# Redesigning a Three-Helix Minibinder Against a Leptospira Lcl Domain

The target was the Lcl C-terminal domain-containing protein from Leptospira, possibly one domain of a longer protein. Every structure and every effect described here came from a structural model; they are likely, but none has been verified by experiment.

Target sequence: MKWGRVFLPWFFLGVLSVNAYTGPFTNIGDGTVLDQKSGLVWQRCASGQGSAGDSYTDCSVGAANAVAWTAALAYCNSLNLGGGGWRLPSVKELVSLVDYSKTASPFINQTFFPNAADSYWTSTTHPSGSYKFQAYQVIFTSGTYDTFDKATSAVRVRCVR

The starting binder was a 73-residue minibinder folded as three helices.

Starting design: QSEFEDLEDYYYLLLLDKAFELLRKNGFSPEEAYEIAEKAAEKFAKEAAENGYYYDLPESDEEFYEEYKDYLQ

Folding the sequences together gives this model.
């Protein structure tokens, strides 16, 4: 890498200790997961997924529902799982679950969020007026994000409170 | 969420992505790169959304670093 004349290695400046991986998490046991860093509580199994005997252990029963954005909003707002107060996460909140330390898909902590689907809606609308028909999704199979048409029933739902 | 929060999220992602990539290229671990980039992105997003500007970041690593180095400290 060429930086012109001489650059001090900037990666040594002010960095003594960092923690860039997700969590730490607590599995509450009622189908919810506490993210101890943020204080947010997450749905363990996504909309449409469950576990045998309402155990919430592996999220292997059913399949993650692919819905349009307005249905995703409505689902989270009406969810009662260990209580109410659920909502669709913002893109910033949902990106906080992307585990950038992993080297293989999916880029999420599978111990706490087992059997995760490909991509999930956020409540964050594209900020440009011309593109307000799009909202952000987070794509855990690639650890990326992009915007997608709100009317298309192709993205899954994981609620937060 | 509000239009202001949507704009703040946009700027957050914009800087997070560019800063993370740059830090990784310069030998930071994924954990270190994310921590530094996330703090920079949060500060940048708050300031940028308050000003109401729509920003494009420099594509050049050198220009990006020179313009944004104070956020990366």
């Amino acid at each position: 890498m060429k930086w012109g004349r001489v650059f001090l290695p900037w990666f040594f400046l002010g960095v003594l200790s960092v923690n860039a991986y997700t969590g730490p998490f607590t599995n509450i046991g009622d189908g919810t997961v506490l993210d101890q860093k943020s204080g947010l509580v997450w749905q363990r199994c996504a909309s449409g997924q469950g576990s045998a005997g309402d155990s919430y252990t592996d999220c292997s029963v059913g399949a993650a529902n692919a819905v349009a954005w307005t249905a995703a909003l409505a689902y989270c707002n009406s969810l009662n799982l260990g209580g109410g107060g659920w909502r669709l996460p913002s893109v910033k909140e949902l990106v906080s679950l992307v585990d950038y330390s992993k080297t293989a898909s999916p880029f999420i902590n599978q111990t706490f969020f087992p059997n995760a689907a490909d991509s999930y809606w956020t409540s964050t609308t594209h900020p440009s007026g011309s593109y307000k028909f799009q909202a952000y999704q987070v794509i855990f199979t690639s650890g990326t994000y992009d915007t997608f048409d709100k009317a298309t029933s192709a993205v899954r739902v994981r609620c937060v409170r | 969420q509000s239009e202001f929060e949507d704009l703040e999220d946009y700027y957050y992602l914009l800087l997070l992505d560019k800063a993370f990539e740059l830090l990784r290229k310069n030998g930071f671990s994924p954990e270190e790169a994310y921590e530094i980039a996330e703090k920079a992105a949060e500060k940048f997003a708050k300031e940028a959304a308050e000003n109401g500007y729509y920003y494009d970041l420099p594509e050049s690593d050198e220009e990006f670093y020179e313009e944004y180095k104070d956020y990366l400290q």

In the modelled complex, the binder's helix 1 carried most of the contacts. Its Asp6 and Asp9 met the target's Thr124 and Thr125, Leu7 and Tyr10 lay against Pro127, Leu13 sat among Val91, Tyr136 and Tyr145, and Tyr12 covered Lys92. Two salt bridges joined binder Glu3 to target Lys132 and binder Glu42 to target Lys92. Helix 2 reached Val18, Ala20, Tyr21, Tyr100 and Ser101 through Glu31, Glu32, Tyr34 and Glu35, while Tyr65 on helix 3 rested on Trp10. The target surface was thus a mixture of greasy and aromatic patches, hydroxyl groups and positive charges. Each mutant below was compared with the current lead, the best design up to that point.

## F28I

Should the binder carry F28I, the model predicted, its affinity for the target would hold steady. Phe28 lay in the loop between helices 1 and 2, where it made only a glancing contact with the target's Phe12. Ile28 made no lasting contact, and the binder settled in a somewhat different position. With so little resting on this side chain, there was probably little to lose. The starting design remained the current lead.

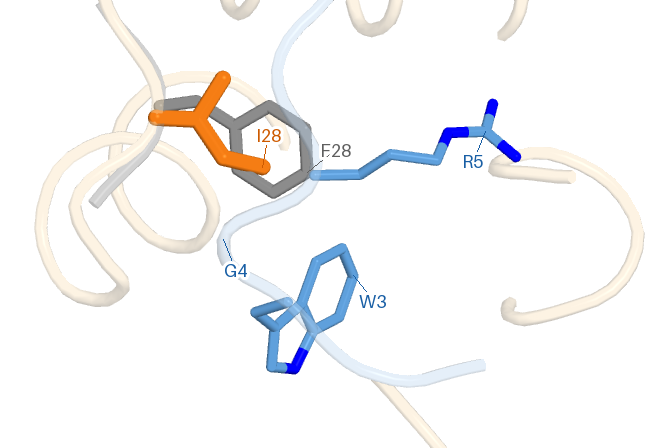
F28I near the target's Trp3, Gly4 and Arg5, with the old binder laid onto the new pose; the old side chain is gray, the new one orange and the target's residues blue. In every panel, a dashed line is a polar contact in that particular model; some don't hold up in repeat predictions, and the text doesn't count them.

## Q1I + F20L + Y65V

Regarding the target, the Q1I + F20L + Y65V mutant was predicted to be a far worse binder than the current lead. Before the swaps, Gln1 hydrogen-bonded to Thr124, Phe20 on helix 1 stacked against Tyr100, and Tyr65 on helix 3 covered Trp10. Afterward the modelled pose was too uncertain to read contacts from. The mutant gave up a polar group and two aromatic rings together, a plausible cause, though the three effects cannot be separated. The lead was unchanged.

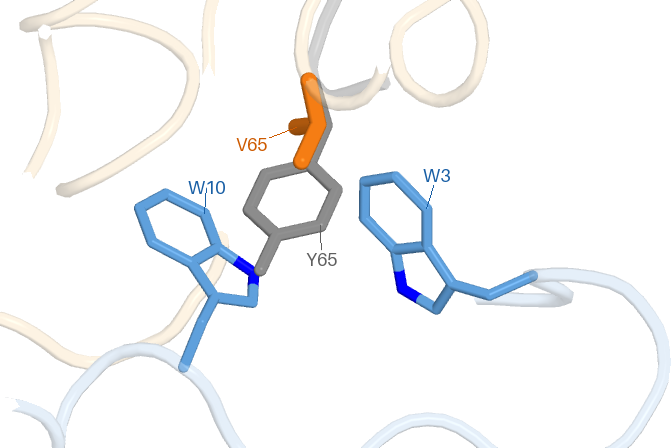
Y65V near the target's Trp3 and Trp10, with the variant laid onto the earlier design's pose.

## E32W

If we introduced E32W, what we would see, according to the model, was far looser binding. Glu32, on helix 2, had lain against the target's Val18. With Trp32 in its place, the model offered no arrangement worth trusting. Tryptophan is much bulkier than glutamate and carries no charge, so it may simply have been too large for this spot. As the only swap made, it bears the whole predicted loss. The lead stayed as it was.

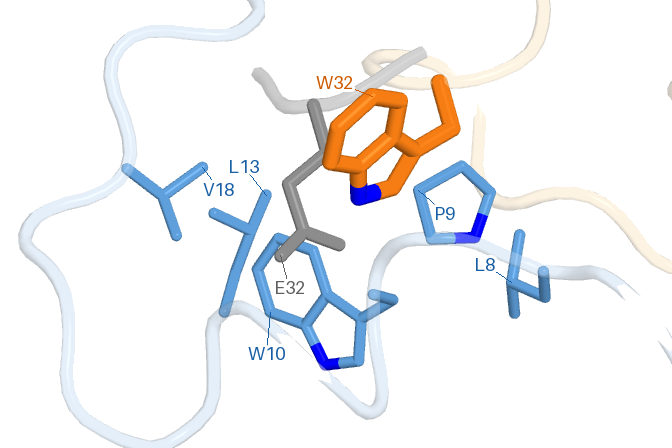
E32W near the target's Leu8, Pro9, Trp10, Leu13 and Val18.

## E66D

All told, the E66D mutant was predicted to bind the target no differently. Residue 66 sits on helix 3, and neither the glutamate nor the aspartate made a lasting contact with the target. The swap kept the negative charge and shortened the side chain, a mild change in a place that seemed to contribute little. Elsewhere, binder Tyr54 came to rest on Pro127, with no predicted benefit overall. The starting design was still the lead.

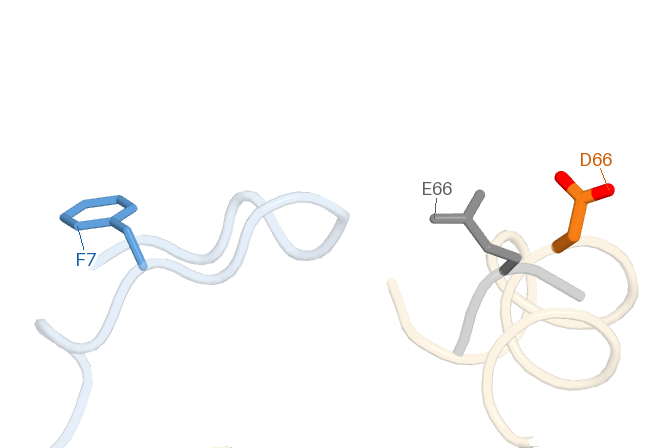
E66D near the target's Phe7.

## E3M + E42R + E66F

When E3M + E42R + E66F was applied, contact with the target was expected to weaken severely. Glu3 on helix 1 had paired with Lys132 and Glu42 on helix 2 with Lys92, while Glu66 touched nothing steadily. The new pose could not be relied on. Methionine cannot form a salt bridge, and arginine would set a positive charge toward the positive Lys92, so lost charge pairing is a reasonable suspect. Phe66 may have added to the harm. None of the three swaps was kept.

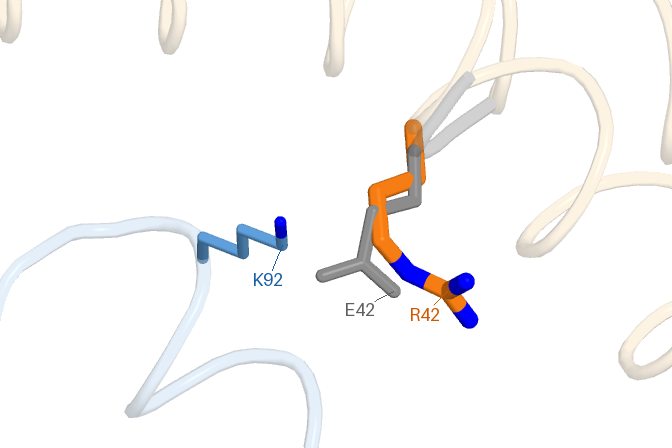
E42R near the target's Lys92.

## Y10N + I36L

Should the binder carry Y10N + I36L, its affinity was predicted to fall steeply. Tyr10, on helix 1, had lain against Pro127; Ile36, on helix 2, had no steady partner on the target. The model lost its confidence in how the mutant sat. Asparagine is small and polar, and probably a poor substitute for an aromatic ring beside proline, but I36L was not tested alone and cannot be excused. The lead did not change.

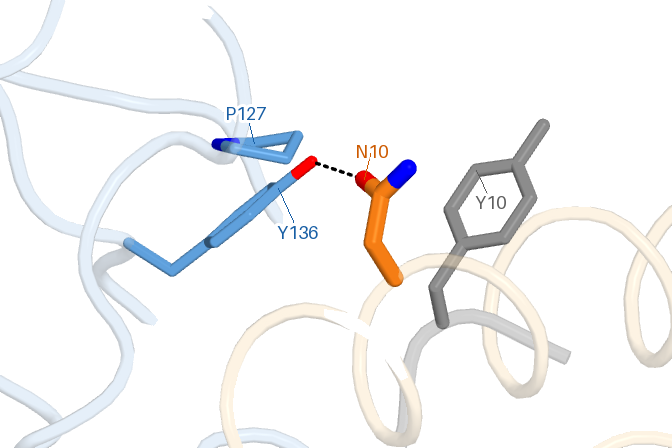
Y10N near the target's Pro127 and Tyr136.

## L7Y + D61K

Regarding the target, the L7Y + D61K mutant was predicted to be a much worse binder than the current lead. Leu7, on helix 1, had also rested on Pro127, whereas Asp61 on helix 3 had made no steady contact. No dependable pose emerged after the swaps. Tyrosine is larger than leucine and may have crowded the helix, yet D61K also reversed a charge, so the blame remains undivided. Both positions kept their original residues.

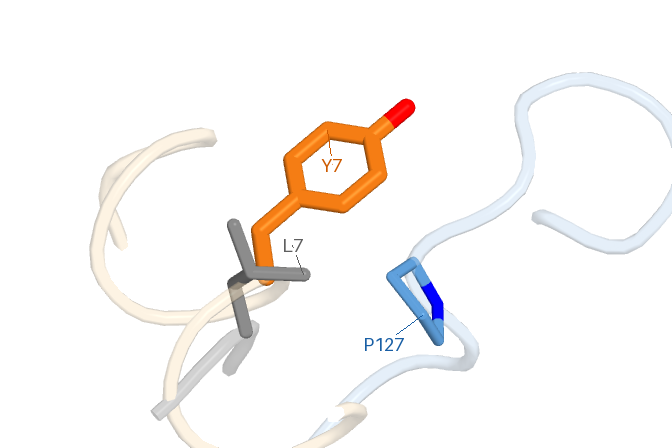
L7Y near the target's Pro127.

## F20I + L22N + I36Y

If we introduced F20I + L22N + I36Y, what we would see, the model suggested, was steady binding. On helix 1, Phe20 had stacked on Tyr100, a contact Ile20 did not keep. Leu22 on the same helix and Ile36 on helix 2 had no steady target contacts before or after. The binder shifted, and its Glu38 formed a salt bridge with the target's Lys37. That new charge pair may have offset the lost packing. The starting design remained the lead.

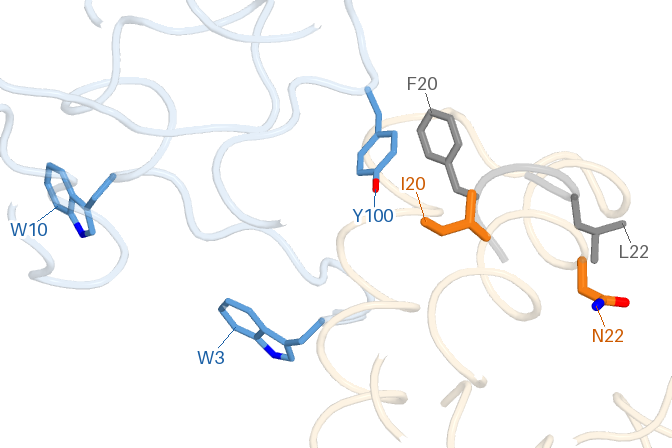
L22N and F20I near the target's Trp3, Trp10 and Tyr100.

## D6A + D17I + E31D

All told, the D6A + D17I + E31D mutant was predicted to bind the target far more weakly. Asp6 on helix 1 had packed on Thr124 and Thr125 and hydrogen-bonded to the backbone of Thr125. Asp17, further along, only grazed Tyr145, and Glu31 on helix 2 lay against Ala20, Tyr21 and Ser101. The modelled pose became unreliable. Alanine cannot replace the hydrogen bond made by the Asp6 side chain, which may have mattered, but the trial did not isolate it. The lead was retained.

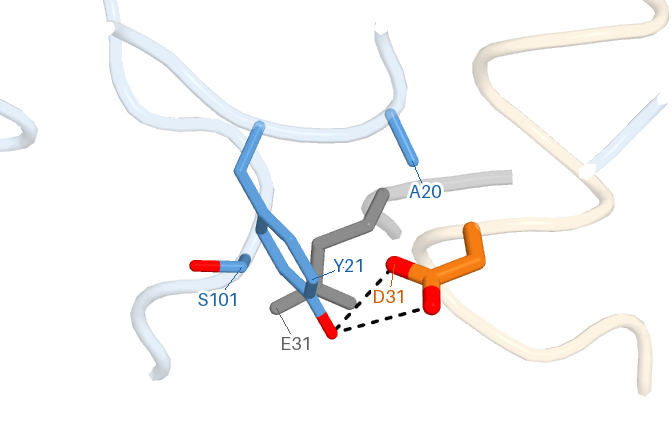
E31D near the target's Ala20, Tyr21 and Ser101.

## L13Y + E42N

When L13Y + E42N was applied, contact with the target was expected to weaken drastically. Leu13, on helix 1, had nestled among Val91, Tyr136 and Tyr145, and Glu42 had held its salt bridge to Lys92. The mutant had no trustworthy pose. Tyrosine is bigger and more polar than leucine, while asparagine has no charge to offer lysine; either loss could have contributed. Neither swap was carried forward.

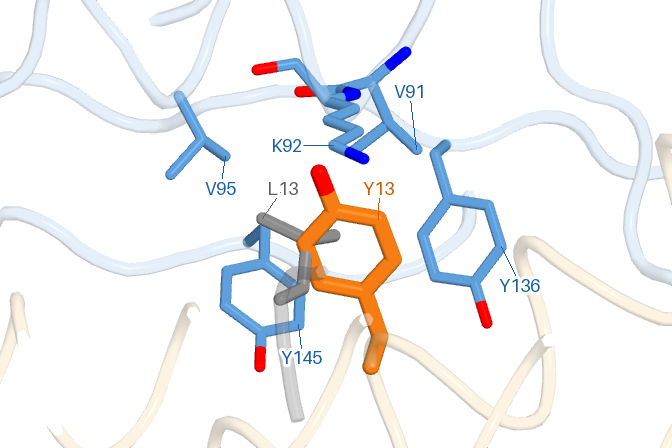
L13Y near the target's Val91, Lys92, Val95, Tyr136 and Tyr145.

## Y12F

Should the binder carry Y12F, its affinity for the target was predicted to rise. Residue 12, on helix 1, lay against Lys92 as tyrosine and did the same as phenylalanine. The swap removed one hydroxyl group and kept the ring. The recorded contacts do not explain the gain, though the less polar ring may have suited this partly buried setting better. The Y12F mutant became the current lead, and Phe12 was carried forward.

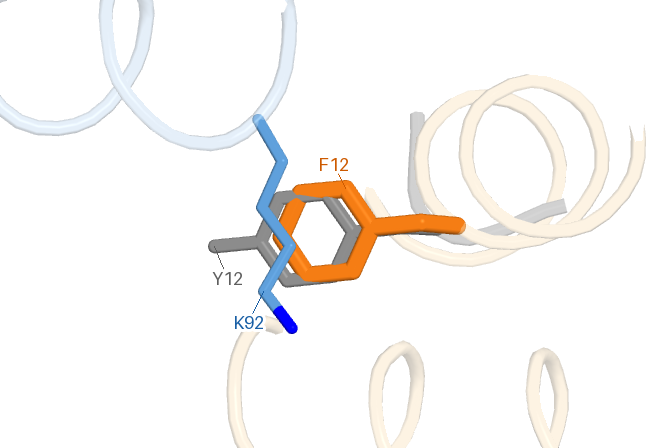
Y12F near the target's Lys92.

## L7F + D17V

Regarding the target, the L7F + D17V mutant was predicted to be a far worse binder than the current lead. Here the pose could be read, though it had shifted. Phe7 rested more firmly on Pro127 than Leu7, which had only brushed it. Val17 still packed on Tyr145 but lost the hydrogen bond that Asp17 had made there. That loss looks small beside so large a predicted drop, and the contacts do not account for the rest. The Y12F design stayed the lead.

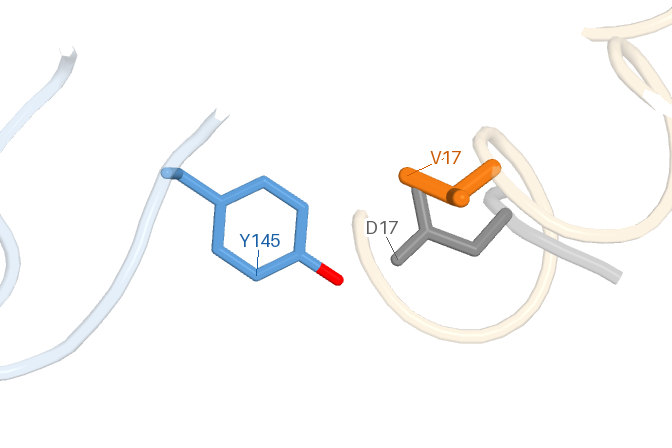
D17V near the target's Tyr145.

## E31L

If we introduced E31L, what we would see, by the model's estimate, was looser binding. In the current lead, Glu31 on helix 2 packed on Tyr21 and Ser101. Leu31 kept Tyr21 but lost Ser101. A greasy side chain is probably a poorer neighbor for a serine hydroxyl than a polar one. This swap was tested alone, so the predicted loss belongs to it. Glu31 was kept.

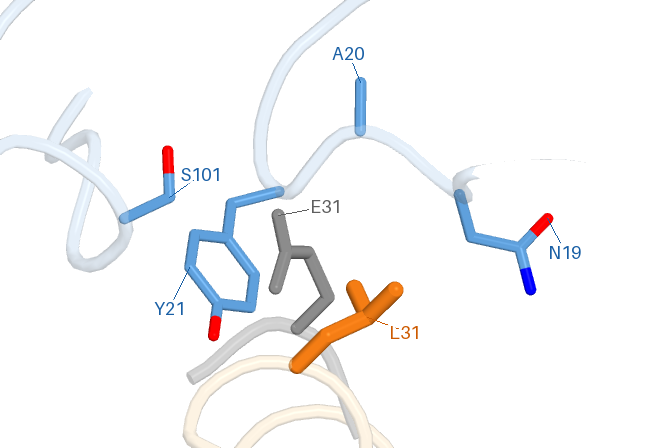
E31L near the target's Asn19, Ala20, Tyr21 and Ser101.

## E38F + F44Y

All told, the E38F + F44Y mutant was predicted to bind the target more strongly. Both residues sit on helix 2. Glu38 had only skimmed Lys37, whereas Phe38 packed on Tyr21, Val95 and Ser96; residue 44 had no steady target contact in either form. The binder shifted, Leu7 packed on Pro127, Phe12 reached Val95, and Tyr34 hydrogen-bonded to the backbone of Val95. An aromatic ring beside Tyr21 and Val95 is a likely source of the gain, but F44Y was not tested separately. Both swaps joined Y12F in the new current lead.

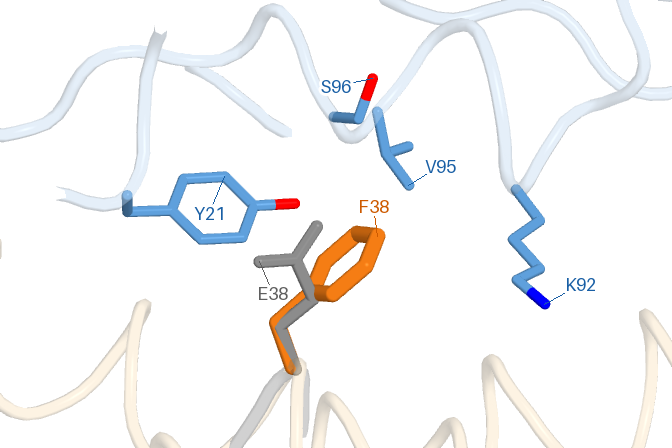
E38F near the target's Tyr21, Lys92, Val95 and Ser96, with the old binder laid onto the new pose.

## D17K + E31D + Y34F

When D17K + E31D + Y34F was applied, contact with the target was expected to strengthen. On helix 1, Asp17 had packed on Tyr145 and hydrogen-bonded to it; Lys17 instead made a hydrogen bond through its own backbone, and neighboring Leu16 now packed on Tyr145. On helix 2, Asp31 kept Ser101 and added Tyr100, despite lying near the like-charged Asp99. Phe34 gave up Tyr34's hydrogen bond to the Val95 backbone but packed on Val95 while keeping Tyr21, Val98 and Tyr100. Phe12 lost its touch on Val95. The added packing may have outweighed the losses, though no single swap can claim the gain. All three were carried into the new current lead.

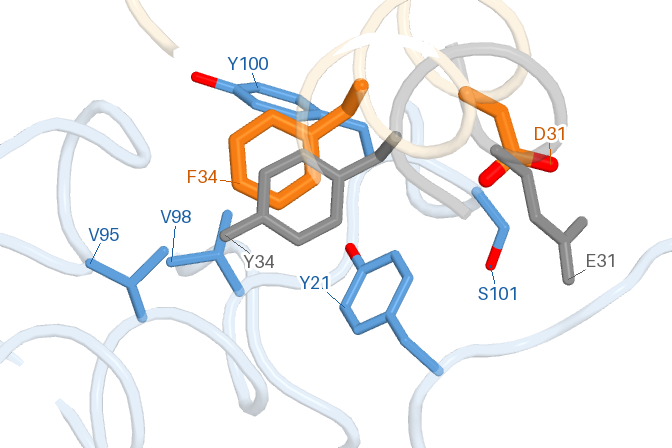
Y34F and E31D near the target's Tyr21, Val95, Val98, Tyr100 and Ser101.

## Y65A

Should the binder carry Y65A, its affinity for the target was predicted to fall. In the current lead, Tyr65 on helix 3 packed on Trp3 and Phe7. Ala65 made no steady contact with the target. Alanine is small and has no ring, so it probably left these aromatic residues uncovered. With only this swap made, the loss can be assigned to it. Tyr65 was kept.

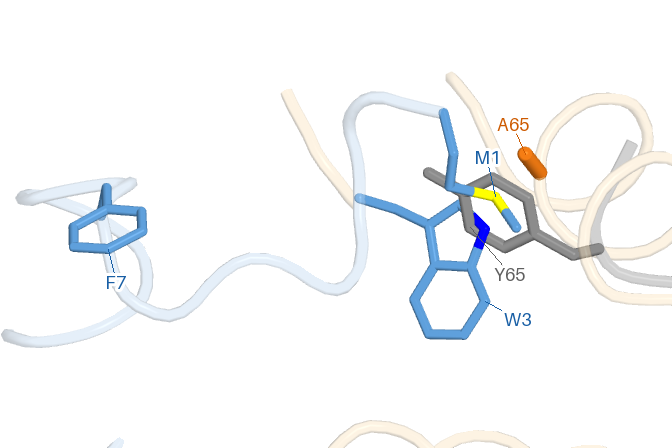
Y65A near the target's Met1, Trp3 and Phe7.

## The Final Design

The best design overall was the one carrying Y12F, D17K, E31D, Y34F, E38F and F44Y. It was predicted to bind far more strongly than the starting design, in a confidently modelled pose.

Final design: QSEFEDLEDYYFLLLLKKAFELLRKNGFSPDEAFEIAFKAAEKYAKEAAENGYYYDLPESDEEFYEEYKDYLQ

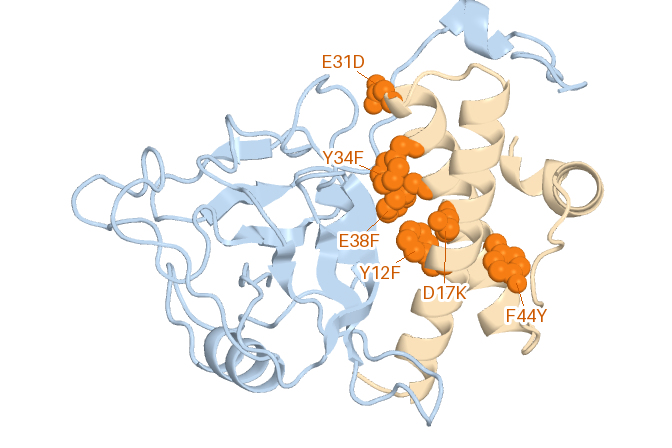
The whole final complex, with the target pale blue, the binder pale orange and the side chains that differ from the start shown as orange spheres.

## What This Target Wants from a Binder

The predictions favor a helix 1 that alternates polar and greasy contacts. Asp6 and Asp9 serve the threonines at 124 and 125, Leu13 fills the space among Val91, Tyr136 and Tyr145, and Phe12 covers Lys92. Of these, only the preference for Phe12 over tyrosine was isolated. Leu7 and Tyr10 suit Pro127, but their replacements were tried only in combinations. Position 17 is less clear: isoleucine and valine appeared in failing groups, lysine in a successful one.

On helix 2, the predictions favor aromatic side chains at 34 and 38, facing Tyr21 and Val95, although each arrived with other swaps. Position 31 should stay acidic: leucine alone was predicted to weaken binding, while aspartate appeared in one losing and one winning group. Position 32 should avoid tryptophan; in the final model, Glu32 pairs with Arg5. Negative charges at 3 and 42 match Lys132 and Lys92, and no combination that removed them held up.

On helix 3, Tyr65 deserves protection, since alanine alone was predicted to cost affinity. Positions 28 and 66 tolerated a mild swap each, and Phe20 was replaced by isoleucine within a neutral group, so the ring there may be dispensable. The general lesson the predictions favor is to set aromatic rings against the aromatic and greasy patches, keep acids facing the lysines, and avoid oversized or charge-reversing swaps where the fit is already close.